Substitutions in an antibody Fv against a bacterial ThiamineS protein

The target is a bacterial ThiamineS protein: MKVTVPIPVRKVYEIKGPKRVQEILDELGLPYESVIVIYEKRLLTPDARVPDDAEIEVRPAISGGSGGTGGTA

The starting Fv, numbered sequentially along each chain: VH: QVQLVQSGAEVKKPGSSVKVSCKASGDSINNYLISWVRQAPGQGLEWMGGIIPINGITNYAPKFQDTVTITADKSTNTVYMEMRSLRSEDTAVYYCASGELNTPEHGAFDPWGQGTLVTVSS VL: QSALTQPASVSGSPGQSITISCTGTSSDPGLLDYLSWYQQHPGKAPKLMIFDVSKRPSGVSNRFSGSKSGNTASLTISGLQVEDEADYYCSSFDITTLRSVFGGGTKLTVL

The two are predicted to dock like this:
Amino acid sequence: MKVTVPIPVRKVYEIKGPKRVQEILDELGLPYESVIVIYEKRLLTPDARVPDDAEIEVRPAISGGSGGTGGTA
Amino acid sequence: QVQLVQSGAEVKKPGSSVKVSCKASGDSINNYLISWVRQAPGQGLEWMGGIIPINGITNYAPKFQDTVTITADKSTNTVYMEMRSLRSEDTAVYYCASGELNTPEHGAFDPWGQGTLVTVSS
Amino acid sequence: QSALTQPASVSGSPGQSITISCTGTSSDPGLLDYLSWYQQHPGKAPKLMIFDVSKRPSGVSNRFSGSKSGNTASLTISGLQVEDEADYYCSSFDITTLRSVFGGGTKLTVL
Repeated sequence: MKVTVPIPVRKVYEIKGPKRVQEILDELGLPYESVIVIYEKRLLTPDARVPDDAEIEVRPAISGGSGGTGGTA
Repeated sequence: QVQLVQSGAEVKKPGSSVKVSCKASGDSINNYLISWVRQAPGQGLEWMGGIIPINGITNYAPKFQDTVTITADKSTNTVYMEMRSLRSEDTAVYYCASGELNTPEHGAFDPWGQGTLVTVSS
Repeated sequence: QSALTQPASVSGSPGQSITISCTGTSSDPGLLDYLSWYQQHPGKAPKLMIFDVSKRPSGVSNRFSGSKSGNTASLTISGLQVEDEADYYCSSFDITTLRSVFGGGTKLTVL
């Protein structure tokens, strides 16, 4: 599978699947709580299975709720 | 299938705060994107913001960024919307609505809560 | 003002087909990538009629269909019935920002 992490600097990883989202994130060293995982216009949960031929995007999760102060990303 | 039940109507003074609850039953809120949508009398629908409870990610419409806080309590399967510094123009029905994660429906709103009337008057 | 533009009202007679438009701005080319339609009767919560431009949720009549051409999404109601008289809203979702927006709404009158 092709895993794109577009921010802060675009990186592309090749990961052998099929795998659960949590397994993919463990290989990348990313906590699920820090990212959103996008596959074919779907937001994926940790237990979601990703096929080997998939192209997925992993974006940083930035909570904006109370932080109108513009904290550093 | 999830069902959303909201807290009852509230009457508030200008400058005060309100906290509306949205309790889910039939499924875990961890499987959903939960949004808040308001409707002033005689007006259209206005998206305020949302939360993904499984990871705590929130996002807000810019208009509400400084006055609205959306939170989730996984142990009670409940999402909250708190609006501060209330004004008379904040008089509206406030809906919670859900979209199921892992599906194309995550960005749509189904089901909706029954709505909560918040009246802001002196 | 919303980034999604709907006509304020449309009307039709029982048995006819009608179409409600939802036009995005050209400055946001992805705006209609994920679009949904809602029906709202007076005093009721909105009901999802169409998601992902053209998909119908379970329990929604096949008289309701959605489509997109260029920068305009359309909700078509065939075989118009009196109970179809309601307000209709389009909504767009941006998966990368997790933000949604509603159109201004269209009042459908059945004459």

All structures and outcomes here come from model predictions, and none has been measured.

The first trial is VH T58V in CDR-H2, where the threonine hydrogen-bonds to the backbone of target G65. Predicted binding stays about the same, so the starting design remains the running best. Valine has no hydroxyl and loses that bond, but its backbone bonds to target S63, which may compensate.

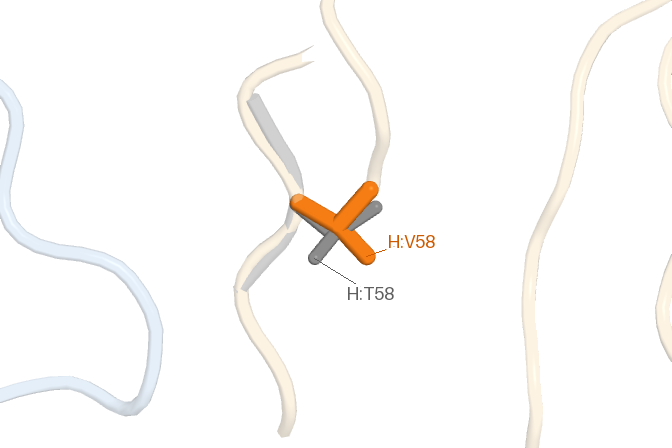
VH T58V, with the old binder laid onto the new pose and no target residue near enough to draw; close-ups show old side chains in gray, new ones in orange and target residues in blue. Each close-up shows one of several predicted models, with close polar atoms joined by dashes; some don't hold up in repeat predictions, and the text doesn't count them.

Trial 2 makes VH P104L in CDR-H3, replacing a proline that only grazes target R42. The variant is predicted to bind better and becomes the running best. Leucine lies against target K41 and R42, although VH I54 loses touch with target T45. Lysine and arginine have long hydrocarbon stems beneath their charges, and covering these probably explains the gain.

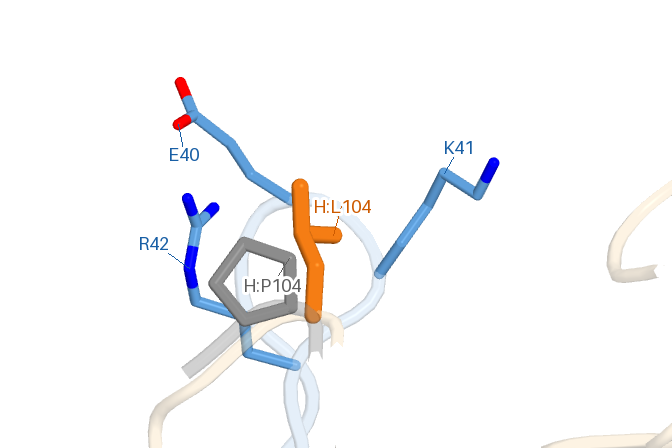
VH P104L beside target E40, K41 and R42.

Trial 3 pairs VH I54V with VH H106F. I54, in CDR-H2, rests on target Y32 and P46, while H106, in CDR-H3, contacts target R42 and L43 and hydrogen-bonds to the K41 backbone. The pair is expected to enhance affinity, and both are carried forward. V54 keeps the isoleucine's partners. F106 contacts just target L43, and VL Y34 now supplies a bond to the K41 backbone, while VL I95 and L98 lose some contacts. A nonpolar ring may suit target L43 better than histidine does, but neither substitution is tested alone.

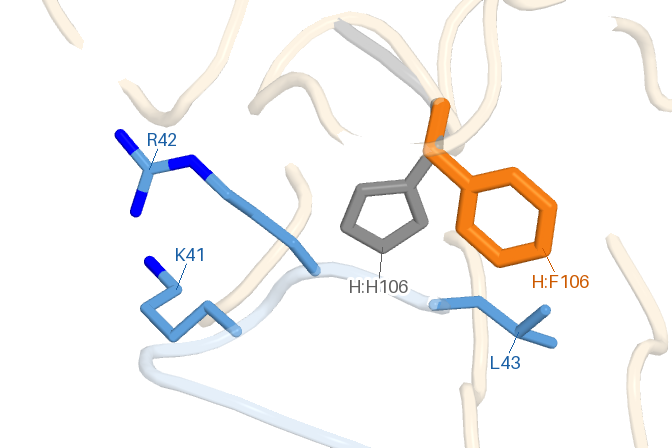
VH H106F with target K41, R42 and L43.

Trial 4 combines VH N55V, N59I and T103D. In CDR-H2, N55 sits against target Y32 and N59 brushes I62 and S63; in CDR-H3, T103 skims target R42. Expected affinity is essentially unchanged, and the running best stands. In a shifted pose, V55 meets target P46 and forms a backbone bond with S34, but VH V54 leaves Y32. I59 has no lasting contact, and D103 forms no salt bridge with R42. Gains and losses may simply cancel.

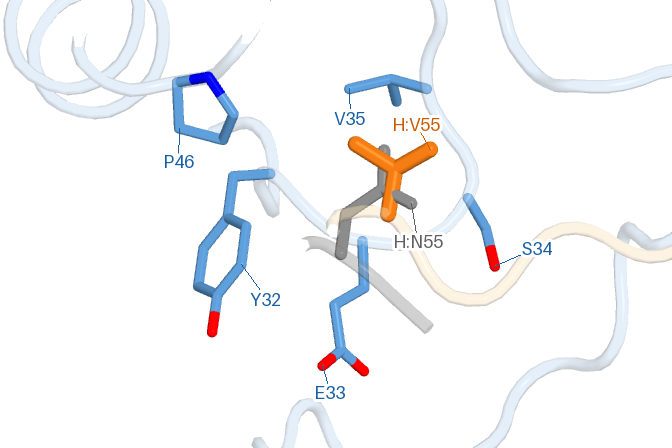
VH N55V among target Y32, E33, S34, V35 and P46.

Trial 5 introduces VH I57Y, VH L101S and VL T97I. I57, in CDR-H2, contacts target A61; L101, in CDR-H3, covers target L43 and T45; and T97, in CDR-L3, is at the fringe of target I62. This set is predicted to weaken binding greatly and is dropped. The complex cannot be placed with confidence, so there are no new contacts to interpret. Serine would remove a hydrophobic contact and tyrosine could crowd its site, but these are conjectures.

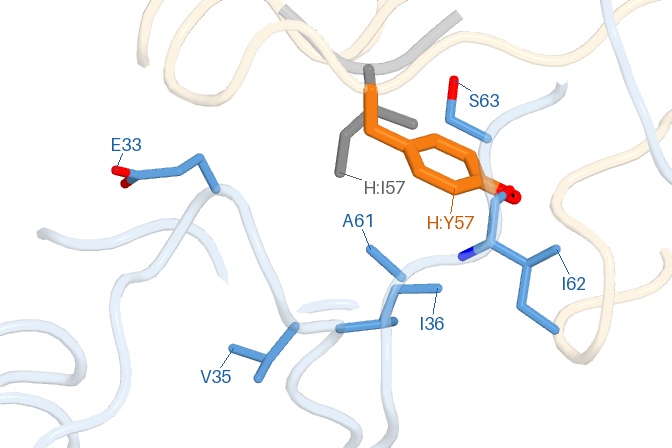
VH I57Y with target residues including E33, I36, A61 and I62.

In trial 6, VH L104I accompanies VL L98H. L104 lies along target K41 and R42, and L98, in CDR-L3, lightly touches target I36 and L43. The design is predicted to bind worse, so neither is kept. I104 retains only R42, and VL Y34 loses its bond to the K41 backbone. H98 makes fuller contact with I36 and L43, but brings a polar ring to nonpolar residues. Either that mismatch or isoleucine's earlier branching could be responsible.

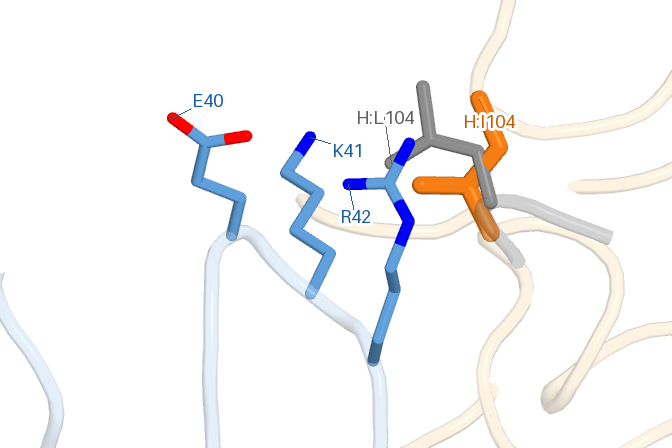
VH L104I next to target E40, K41 and R42.

Trial 7 tests VH N55Y, VH I57L and VL T97A, whose original residues touch target Y32, A61 and, faintly, I62, respectively. A large drop in affinity is expected, and the running best is retained. Y55 reaches target Y32, L43 and P46 and bonds to the L44 backbone, while L57 adds S63 and A97 grazes T72. However, the pose moves, taking VH V54 off Y32 and VH L104 off K41 and R42. The bulky tyrosine may win its contacts at the expense of the wider fit.

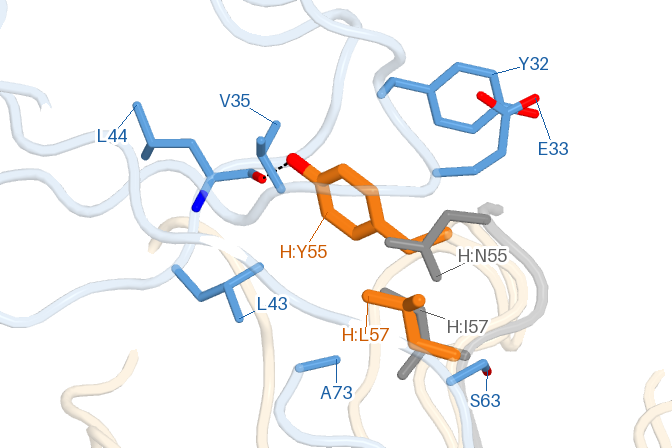
VH N55Y and I57L near target residues including Y32, L43, L44 and S63.

Trial 8 is VL Y34E alone. This CDR-L1 tyrosine leans on target K41 and hydrogen-bonds to its backbone. The substitution is predicted to weaken binding and is discarded. Glutamate still touches K41, but loses the hydrogen bond and forms no salt bridge. An opposite charge nearby seems a poor substitute for a ring that both covers the lysine and reaches its backbone.

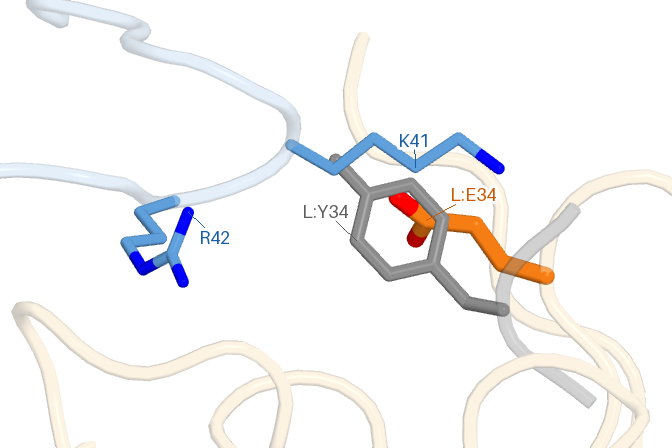
VL Y34E beside target K41 and R42.

Trial 9 makes VL T96N in CDR-L3, where threonine has only marginal contact with target R59 and I62. The variant is predicted to bind worse and is set aside. Asparagine gains a hydrogen bond to R59, yet VH L104 leaves target K41 and R42, and VL Y34 loses its backbone bond. VH E105 and F106 engage K41 instead. The cost may lie in this rearrangement rather than in the asparagine's own contact.

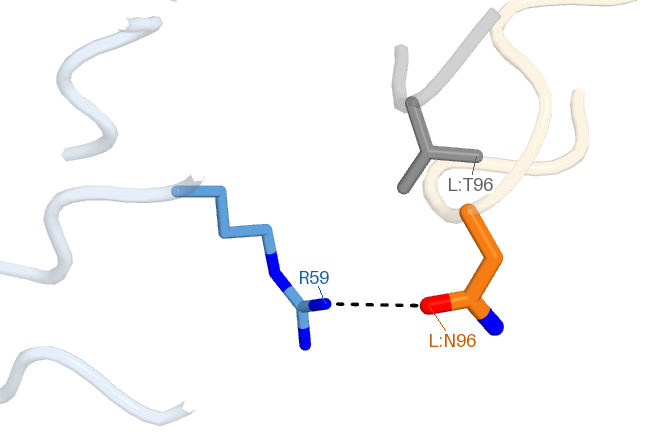
VL T96N with target R59.

Trial 10 places VH N59P at a position that brushes target I62 and S63. It is expected to reduce affinity, leaving the running best unchanged. Proline only skims S63. Again VH L104 gives up target K41 and R42 as VH E105 and F106 move in, and VL D33 loses a bond to K41. Proline's constrained backbone may disturb the fit, though the local contacts do not explain these distant changes.

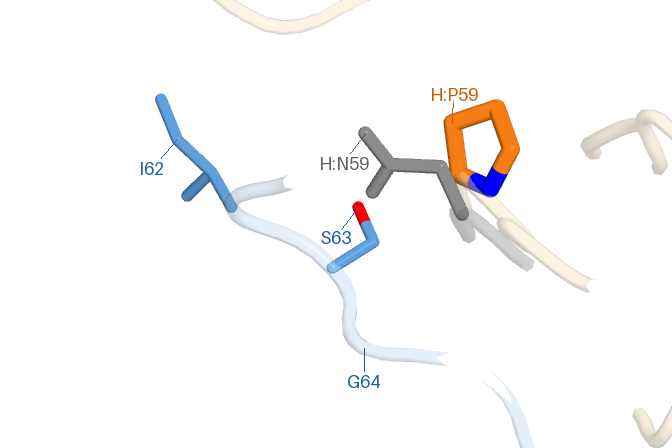
VH N59P near target I62, S63 and G64.

Trial 11 alters CDR-H3 with VH N102D, L104E and F106W. N102 pairs backbone to backbone with target L43, contacts L44 and T45, and hydrogen-bonds to both the backbone and side chain of T45. L104 covers target K41 and R42, and F106 meets L43. The combination is predicted to bind far worse and is not kept. D102 preserves the whole network, E104 forms a salt bridge with R42, and W106 spreads over I38, R42 and L43 and bonds to the K41 backbone. But both VH 104 and VL Y34 lose K41, and the new charge pair may not repay that loss of cover.

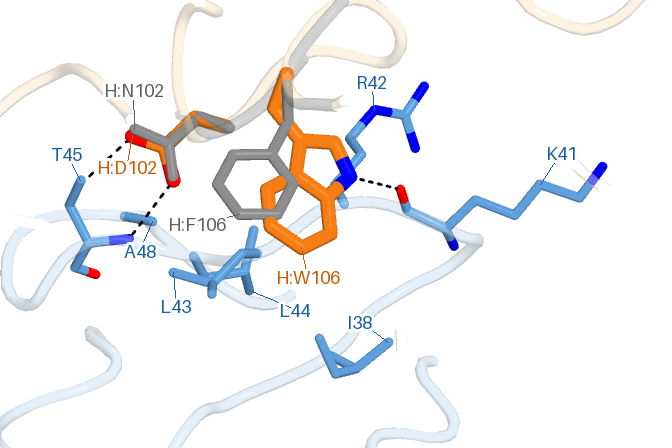
VH N102D and F106W with target residues including I38 and K41 through T45.

Trial 12 joins VH L101I, at the leucine over target L43 and T45, with VH F106L, at the ring against target L43. Binding is predicted to weaken sharply, and both are rejected. I101 keeps its partners and adds L44, L106 still meets L43, and VH T58 gains a bond to the target G64 backbone. These contacts do not account for the drop; side-chain shape may matter here beyond hydrophobicity.

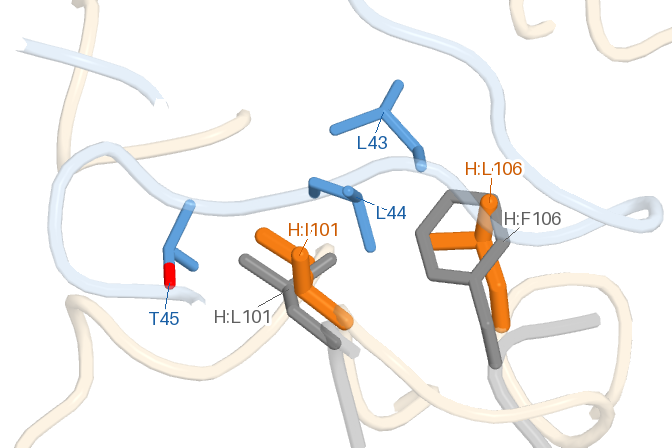
VH L101I and F106L beside target L43, L44 and T45.

Trial 13 brings together VH L101Y and VL Y34F. L101 contacts target L43 and T45, and Y34 holds target K41 through surface contact and a hydrogen bond. The pair is expected to reduce affinity severely, so the running best stays. No reliable binding arrangement emerges. Tyrosine may be too large at VH 101, and phenylalanine lacks the hydroxyl at VL 34, but their effects cannot be separated.

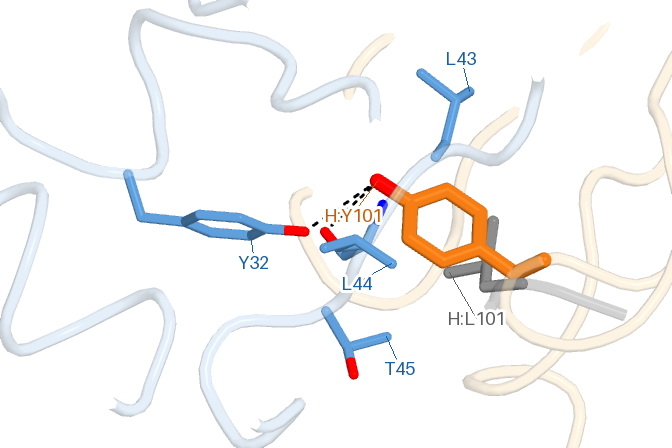
VH L101Y with target Y32, L43, L44 and T45.

Trial 14 makes VH N102L and VL D52G. N102 carries the hydrogen-bond network with target L43 and T45, while D52, in CDR-L2, forms a salt bridge with target K41. The design is predicted to bind much worse and is abandoned. L102 touches only target L44, G52 has no persistent contact, and the VH L104 contacts and VL Y34 hydrogen bond also disappear. Removing two polar anchors together is the likely cause.

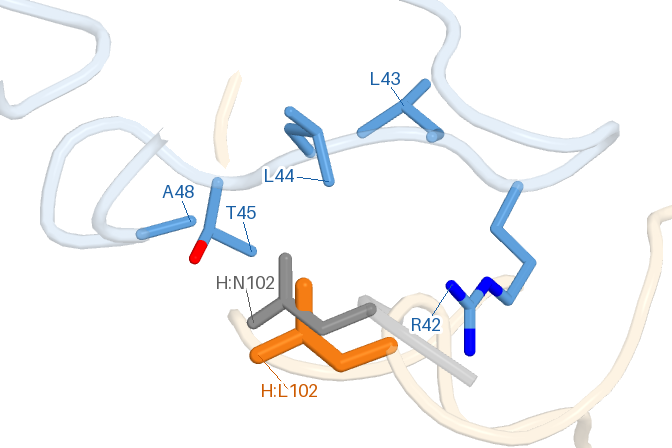
VH N102L among target R42, L43, L44, T45 and A48.

Trial 15 combines VH N31R, VH N55T and VL T96N. N31, in CDR-H1, grazes target T45, N55 rests on target Y32, and T96 skims target R59 and I62. Together they are predicted to strengthen binding, and all three enter the running best. R31 makes no lasting contact, T55 touches both Y32 and P46, and N96 bonds to R59. The pose shifts: VH V54 leaves Y32, but VH I52 gains target L43, VH I57 gains E33, and VL I95 gains I36. Since T96N alone is unfavorable in trial 9, the benefit probably depends on its companions, perhaps through the new pose.

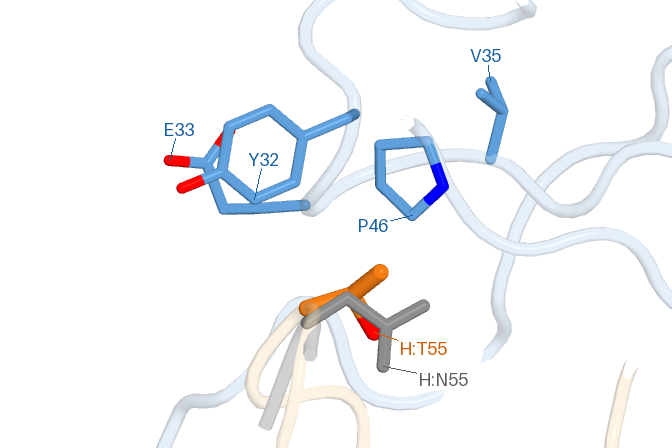
VH N55T with target Y32, E33, V35 and P46.

Trial 16 applies VH N102D and F106W to this design, in which N102 keeps its network with target L43, L44 and T45, and F106 contacts target R42 and L43. Little change in binding is predicted, and neither is adopted. D102 again preserves the network. W106 bonds to the target K41 backbone as VL Y34 loses that bond, apparently an even trade. This casts suspicion on L104E in trial 11, although the backgrounds differ.

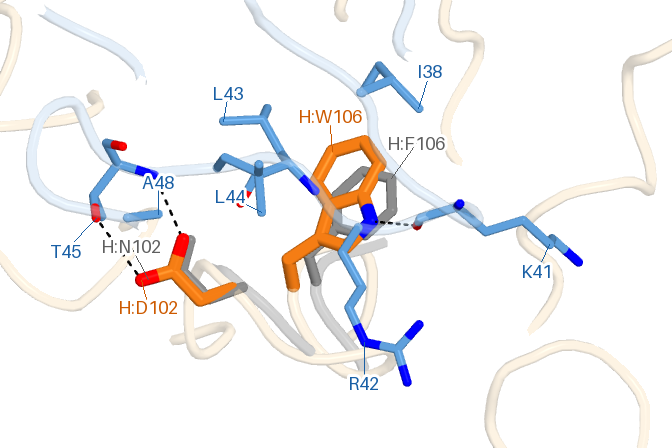
VH N102D and F106W alongside target I38, K41 through T45, and A48.

The best design overall comes from trial 15 and carries VH N31R, I54V, N55T, P104L and H106F, plus VL T96N. It is predicted to bind far better than the start, with a confidently modelled interface.

Its sequence is: VH: QVQLVQSGAEVKKPGSSVKVSCKASGDSINRYLISWVRQAPGQGLEWMGGIIPVTGITNYAPKFQDTVTITADKSTNTVYMEMRSLRSEDTAVYYCASGELNTLEFGAFDPWGQGTLVTVSS VL: QSALTQPASVSGSPGQSITISCTGTSSDPGLLDYLSWYQQHPGKAPKLMIFDVSKRPSGVSNRFSGSKSGNTASLTISGLQVEDEADYYCSSFDINTLRSVFGGGTKLTVL

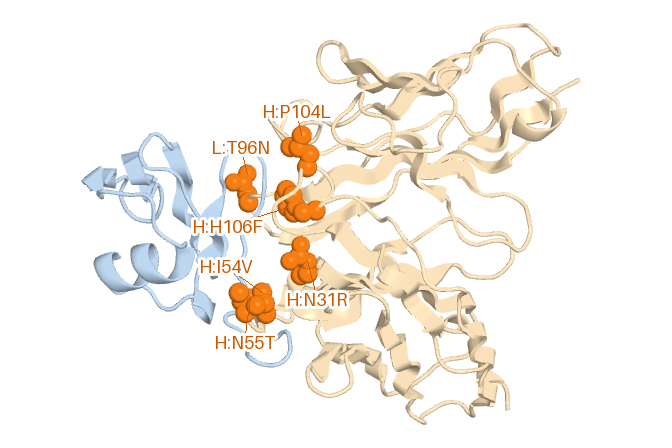
The whole final complex, with the target in pale blue, the binder in pale orange and side chains that differ from the start as orange spheres.

The predictions favor a binder centered on the target loop from K41 to P46. VH 102 suits a small polar side chain, asparagine or aspartate, that preserves the bonds to target L43 and T45. Around it, they favor leucine at VH 101, leucine at VH 104 over the stems of target K41 and R42, and an aromatic ring at VH 106. Every design replacing L101 fares far worse, though always with other substitutions present. Target K41 is best served by tyrosine at VL 34, alongside the salt bridge from VL D52.

At the edges, the favored design has compact valine and threonine at VH 54 and 55 by target P46 and Y32, and nonpolar VL I95 and L98 at target I36. Asparagine at VL 96 reaches target R59 but appears only in a favorable design when accompanied. The predictions argue against glutamate at VL 34 and proline at VH 59 and, less directly, against charge at VH 104 and bulk at VH 55. Above all, they discourage buying a new contact at the price of the existing fit around target K41, R42 and L43.